Nanobody design against a BolA family transcriptional regulator

The target is a BolA family transcriptional regulator from Pseudomonadota, possibly a single domain of it. The site combines an exposed strand edge with neighboring helices and loops.

Target sequence: MSVIISAQAMDAALRQRLAPTRLEVIDESYQHAGHAGANDSGVGTHFRVRIAGPAFDGKTRVARHRLVYDALQDFIDQGVHAIAIEVL

Starting nanobody: QVQLQESGGGLVQPGGSLRLSCAASGFTISDADNYWVRQAPEKGLEWVSTIWSDGGGTYYKESVKGRFTVSRDNAKNTLYLQMNSLKPEDAAQYYCATLLLPTDSESVYYRGQGTQVTVSS

This is the structural model for those sequences.
Amino acid sequence: MSVIISAQAMDAALRQRLAPTRLEVIDESYQHAGHAGANDSGVGTHFRVRIAGPAFDGKTRVARHRLVYDALQDFIDQGVHAIAIEVL
Amino acid sequence: QVQLQESGGGLVQPGGSLRLSCAASGFTISDADNYWVRQAPEKGLEWVSTIWSDGGGTYYKESVKGRFTVSRDNAKNTLYLQMNSLKPEDAAQYYCATLLLPTDSESVYYRGQGTQVTVSS
Repeated sequence: MSVIISAQAMDAALRQRLAPTRLEVIDESYQHAGHAGANDSGVGTHFRVRIAGPAFDGKTRVARHRLVYDALQDFIDQGVHAIAIEVL
Repeated sequence: QVQLQESGGGLVQPGGSLRLSCAASGFTISDADNYWVRQAPEKGLEWVSTIWSDGGGTYYKESVKGRFTVSRDNAKNTLYLQMNSLKPEDAAQYYCATLLLPTDSESVYYRGQGTQVTVSS
């Protein structure tokens, strides 16, 4: 049974967990229709996150990105196919 | 573009062995943290194993420790999962996943399409 993952839910979770000053969560699934990993409705499979905030202060580039993926762990557990992260 | 292609699944008897492969393209697999995850029917995704970039170590779910071994071959840009002493509860669709950490401002998490492992009594 697959769960449809929404950009709105990811946005809400990131705001709660990381308190960003800038956040944009974009569902890019339509760009991957017909490619490997694009199986179903063309929604809820591929996301882009653009994020900035004080939670990243003093962290290395790698640690900043890991912090975001840790905050999204439950969406990864739900089977999201791809996430691109930009820490601004 | 990042792509992952799993292979090596199949039907095996309890106690048997399989070796899964995950061929990576569009990035260098040793630069990424790599994972095996699995999904049995009517269940969510379950983490199985991790191999960190730059030789940072390997980690396993407790129920597979001692039976499964994750590795990679950098010359072939391929991740492997050696599964020994397979049990019926190991039957699942197995996926490799990668976290490609940034050389600039962007990182990418990608999960492959999967390969089916069936364990029949």

All structures and outcomes here are computed, and none rests on a binding measurement. Numbering runs sequentially along each chain and follows no antibody scheme.

At the start, the binder's CDR3 and the framework just after it pair backbone to backbone with the target between His81 and Val87. Each step mutates the template, meaning the best binder so far, which is replaced only when a variant ranks higher.

Step 1. L101D puts a charge on a CDR3 position where leucine only grazes target Val62 and Arg66. The variant ranks lower. It has no reliable docked position, so a poor tolerance for charge here is only an inference.

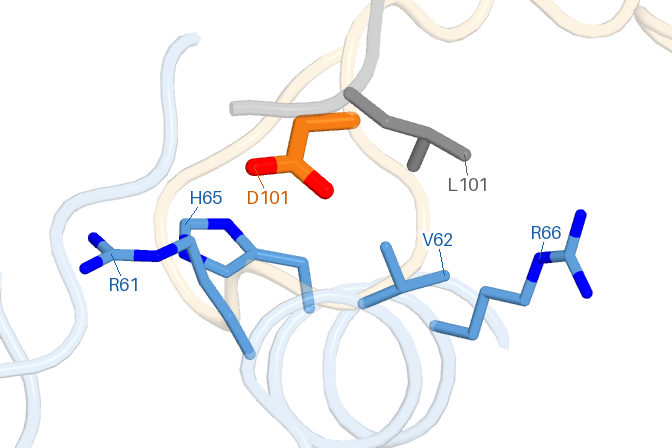
L101D laid onto the template's pose, with the old side chain gray, the new one orange, and target Arg61, Val62, His65 and Arg66 blue. Each close-up shows one of several predicted models, with close polar atoms joined by dashes; the text counts only contacts that most of the models share.

Step 2. D33S replaces a CDR1 aspartate that forms a salt bridge with target Arg66. This is predicted to weaken binding. The complex becomes uncertain, plausibly because neutral serine cannot maintain the charge pair.

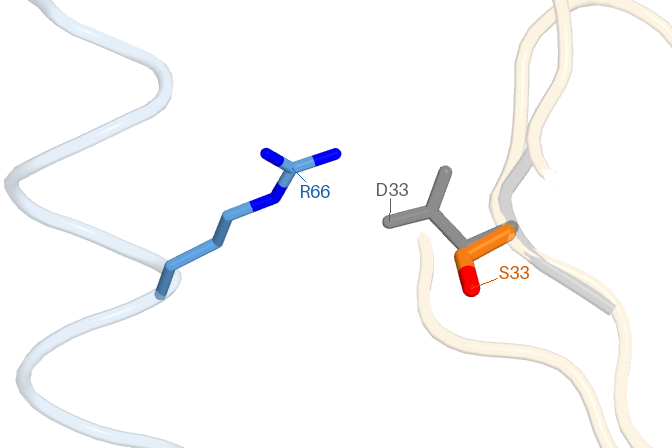
D33S laid onto the template's pose, with target Arg66.

Step 3. W52E+L99F+L101F+V108L changes CDR2 and CDR3. Binder Trp52 has no steady contact, Leu99 rests on target Tyr69, Leu101 grazes target Val62 and Arg66, and the Val108 backbone hydrogen-bonds to target Tyr69. The modelled interaction gets much stronger, and all four mutations enter the template. Phe101 now lies against target Arg61, Val62 and His65, while Leu108 keeps the backbone bond and reaches target Ala84. Phe99 still meets target Tyr69, and Glu52 has no steady partner. Packing against target His81 passes from binder Tyr110 to Gln113. Fuller hydrophobic coverage of helix and strand is a likely reason, though no single mutation can be credited.

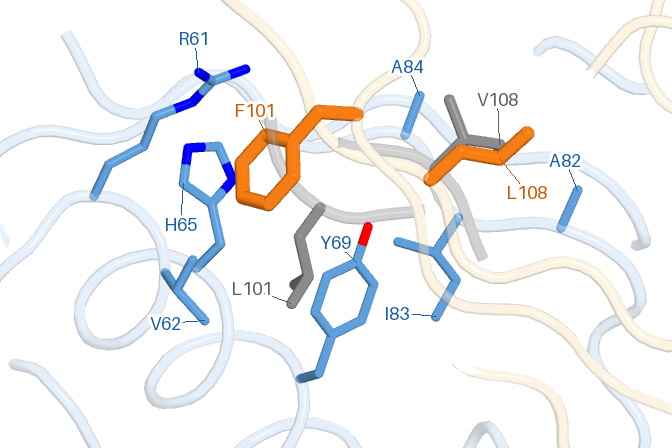
L101F+V108L with target Arg61, Val62, His65, Tyr69 and Ala84.

Step 4. S107G removes a CDR3 side chain at a position that nestles against target His65 and Tyr69, hydrogen-bonds to both, and pairs with the backbone of target Ile85. The result is a far poorer predicted binder, with no dependable pose. Glycine probably costs both the hydroxyl's bonds and the stiffness that helps strand pairing.

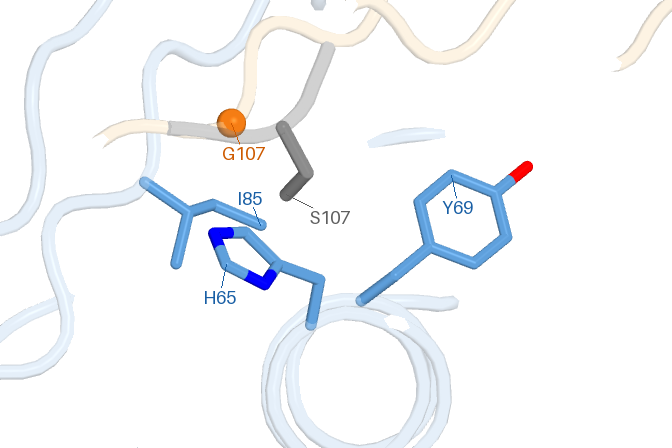
S107G with target His65, Tyr69 and Ile85.

Step 5. I29L reshapes a CDR1 residue with no steady target contact. It is computed to be strongly unfavorable. Binder Leu45 and Ser105 gain backbone hydrogen bonds to target Asp77 and Val87, respectively, while Asp104 loses its backbone bond to target Arg61 and Gln113 stops packing against target His81. This mixed exchange does not explain the drop.

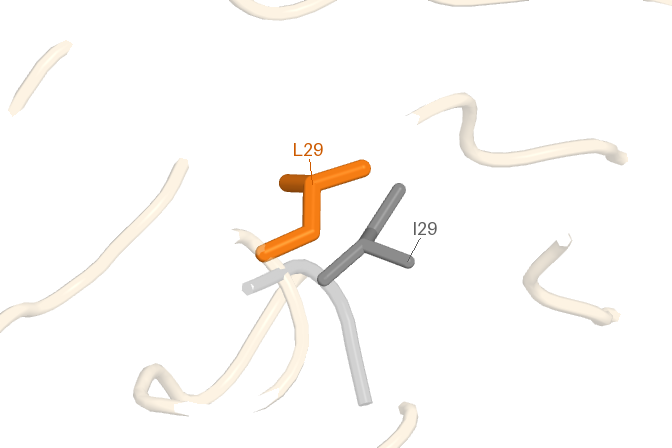
I29L, with no target residue close enough to draw.

Step 6. G57K adds a long, positive side chain to a CDR2 glycine that has no steady target partner. The variant ranks higher and becomes the template. Lys57 makes no lasting contact either, and the only gain is binder Glu106 settling against target Ala84, so the benefit may be indirect.

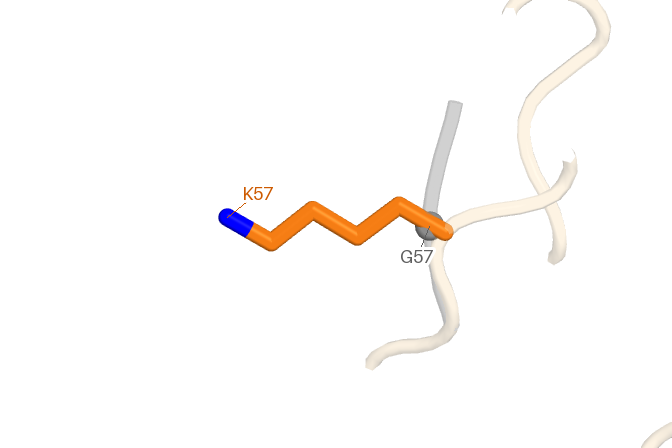
G57K, with the old binder laid onto the new pose.

Step 7. T103S trims a methyl group from a CDR3 threonine that brushes target Arg61. The modelled interaction gets weaker. Serine brushes the same residue, and binder Glu106 loses its contact with target Ala84. The threonine's branching may help shape the loop.

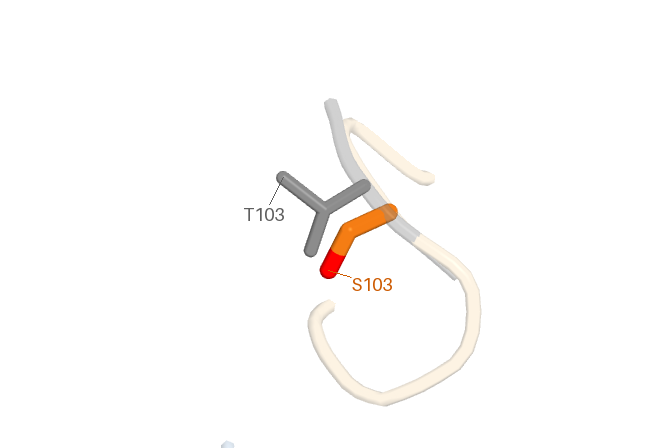
Close-up of T103S.

Step 8. I29L is applied to the template carrying Lys57, where Ile29 still has no steady target contact. It ranks far lower. Binder Ser105 gains a backbone bond to target Val87 and Tyr109 meets target Ile83, but Phe101 leaves target Val62 and Glu106 leaves target Ala84. A penalty on two templates suggests that Ile29 supports the nanobody's own structure.

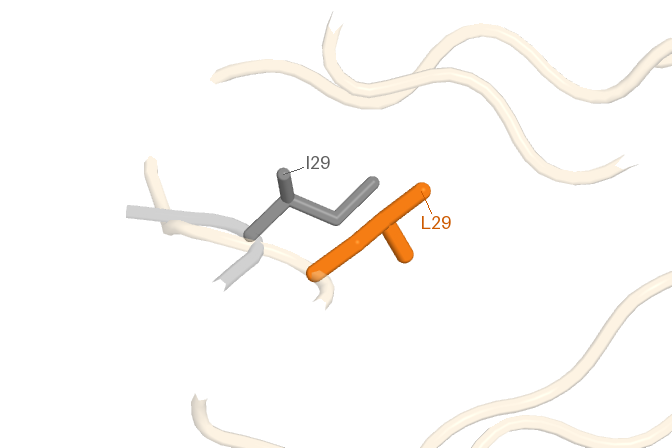
I29L, with no target residue in view.

Step 9. F101S+E106N+Y109M+Y110M alters four CDR3 contacts. Phe101 covers target Arg61, Val62 and His65, and Glu106 forms a salt bridge with target Arg48 while touching Ala84 and Glu86. Tyr109 lies on target Tyr69 and Ile76, and Tyr110 on target Ala82. The set is predicted to weaken binding greatly. No reliable complex emerges, probably reflecting the removal of three aromatic rings and a charge, whose effects cannot be separated.

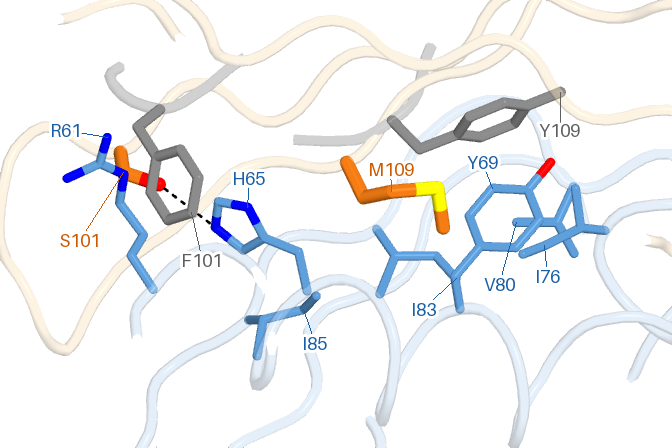
Y109M+F101S with target Arg61, His65, Tyr69, Ile76 and Ile83.

Step 10. D33S now acts on a template whose Asp33 has no steady target contact. Predicted binding is essentially unchanged, and the mutation is not kept. Only the contact of binder Glu106 with target Ala84 disappears. Comparison with step 2 suggests that the aspartate matters when it pairs with target Arg66.

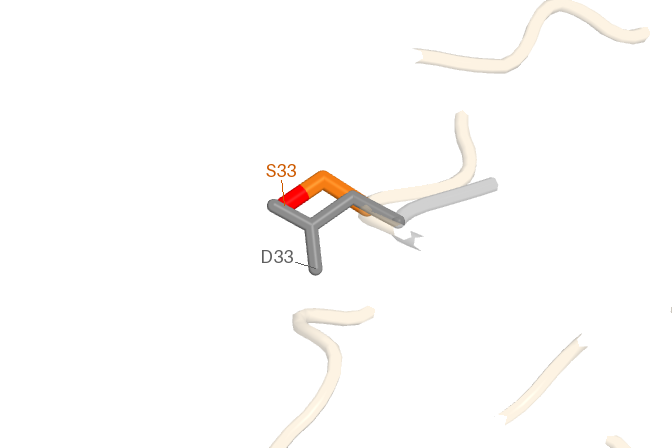
Close-up of D33S.

Step 11. F99H+F101N+S107I+L108Y replaces the CDR3 phenylalanines on the target helix, the serine bonded to target His65 and Tyr69, and the leucine on target Ala84. The combination is computed to be highly unfavorable. Its placement is uncertain; lost hydrophobic contact at binder positions 99 and 101, or crowding at 107 and 108, could contribute.

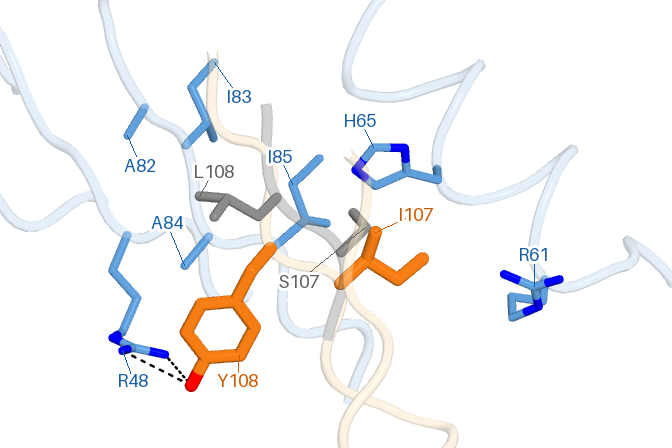
S107I+L108Y with target Arg48, Arg61, His65, Ala84 and Ile85.

Step 12. T58I makes a CDR2 position hydrophobic where threonine has no steady target partner. The variant is a much poorer predicted binder. Ile58 also lacks a partner. Binder Leu45 gains contact with target Ile76 and Tyr109 with target Ile83, while Glu106 leaves target Ala84. These shifts leave the outcome unexplained.

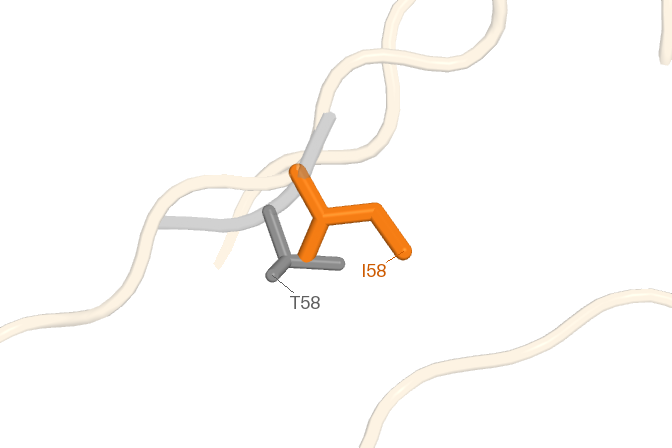
T58I, with no target residue close enough to draw.

Step 13. F101Y+S105N+L108I+Y109T changes four CDR3 residues. Phe101 sits on the target helix, Ser105 skims target His65 and Ile85 through Val87, Leu108 meets target Ala84, and Tyr109 covers target Tyr69 and Ile76. The modelled interaction gets far weaker, with no trustworthy pose. Threonine probably cannot span the patch that tyrosine covers, but any of the four mutations could be responsible.

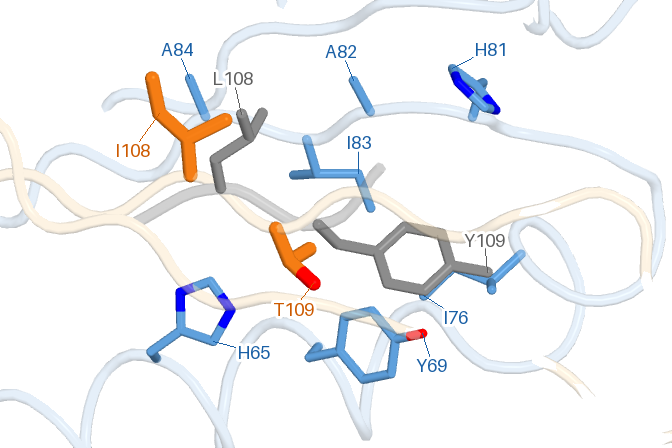
Y109T+L108I with target Tyr69, Ile76, Ile83 and Ala84.

Step 14. F101D exchanges the ring lying on target Arg61, Val62 and His65 for a short acid. It ranks far lower and cannot be docked with confidence. Together with step 1, this suggests that the patch favors nonpolar surface over negative charge, despite the nearby arginines.

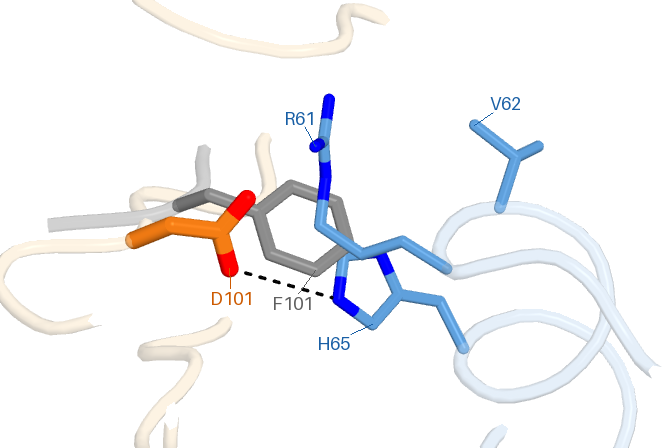
F101D with target Arg61, Val62 and His65.

Step 15. S105T adds a methyl group to the CDR3 serine that skims target His65, Ile85, Glu86 and Val87. The variant ranks about level, so the template stays. Threonine makes the same faint contacts, and binder Tyr110 gains contact with target His81. Either small hydroxyl residue seems acceptable.

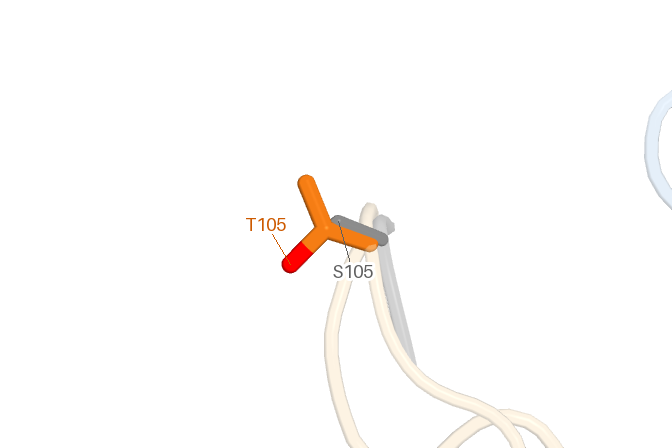
Close-up of S105T.

Step 16. P102L replaces a CDR3 proline that has no steady target contact in this template. The mutation is predicted to strengthen binding and is carried forward. Leu102 has no steady partner either, but binder Ser105 gains a backbone bond with target Val87. Glu106 no longer rests on target Ala84, nor Ser107 on target Tyr69. Releasing proline's constraint may let the loop pair more fully with the strand.

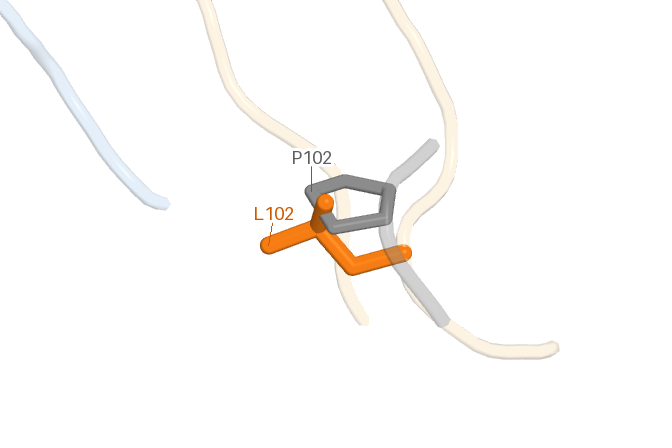
P102L, with no target residue in view.

Step 17. L108W enlarges the CDR3 residue resting on target Ala84. It is computed to be strongly unfavorable. Tryptophan touches the same alanine and gains nothing, so the contacts give no clear cause; its bulk may fit poorly beside the strand.

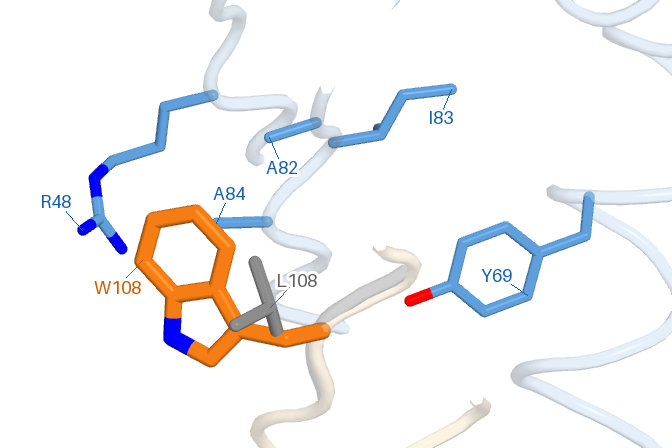
L108W with target Arg48, Tyr69, Ala82, Ile83 and Ala84.

Step 18. F101S+S105A+E106K+S107D changes the CDR3 ring on the target helix, the serine paired with target Val87, the glutamate bridging to target Arg48, and the serine bonded to target His65 and Ile85. This is a far poorer predicted binder, without a reliable pose. Repulsion between Lys106 and target Arg48, the missing ring and a buried Asp107 are all plausible causes.

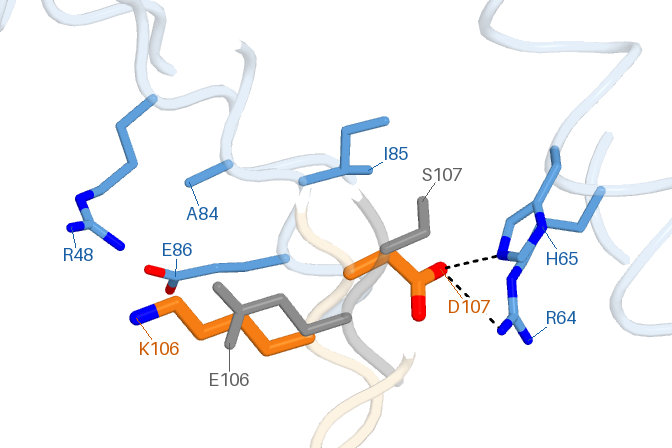
S107D+E106K with target Arg48, His65, Ile85 and Glu86.

The best design overall comes from step 16 and carries W52E+G57K+L99F+L101F+P102L+V108L. It ranks far higher than the start, and its interface is predicted with confidence.

Final nanobody: QVQLQESGGGLVQPGGSLRLSCAASGFTISDADNYWVRQAPEKGLEWVSTIESDGGKTYYKESVKGRFTVSRDNAKNTLYLQMNSLKPEDAAQYYCATFLFLTDSESLYYRGQGTQVTVSS

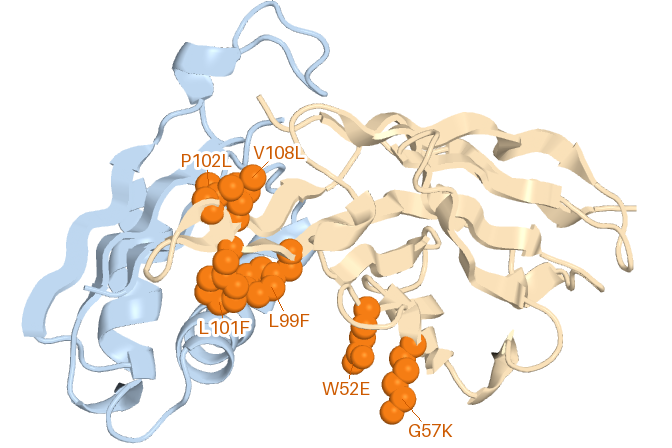
The whole final complex, with the target pale blue, the binder pale orange, and side chains that differ from the start as orange spheres.

The predictions favor a binder that runs along the target's strand edge. Binder Ser105, Ser107, Tyr109 and Arg111 pair through their backbones with target Val87, Ile85, Ile83 and His81, respectively. Binder Tyr110 and Gln113 gather around target His81, and framework Leu45 meets target Asp77.

Among binder side chains, they favor a large nonpolar residue at 101, with phenylalanine covering target Arg61, Val62 and His65. They also favor a small hydroxyl at 107 for target His65, and leucine over tryptophan at 108 against target Ala84. Tyr109 on target Tyr69 and Ile76 looks worth keeping, as do the salt bridges from Asp104 to target Arg61 and from Glu106 to target Arg48, although none is tested alone. Without steady contacts of their own, binder Lys57 and Leu102 improve predicted binding, while Ile29, Thr58 and Thr103 rank above the replacements tried.

The predictions argue against an acid at binder position 101, glycine at 107, tryptophan at 108, and replacing several of CDR3's established aromatic and polar contacts at once.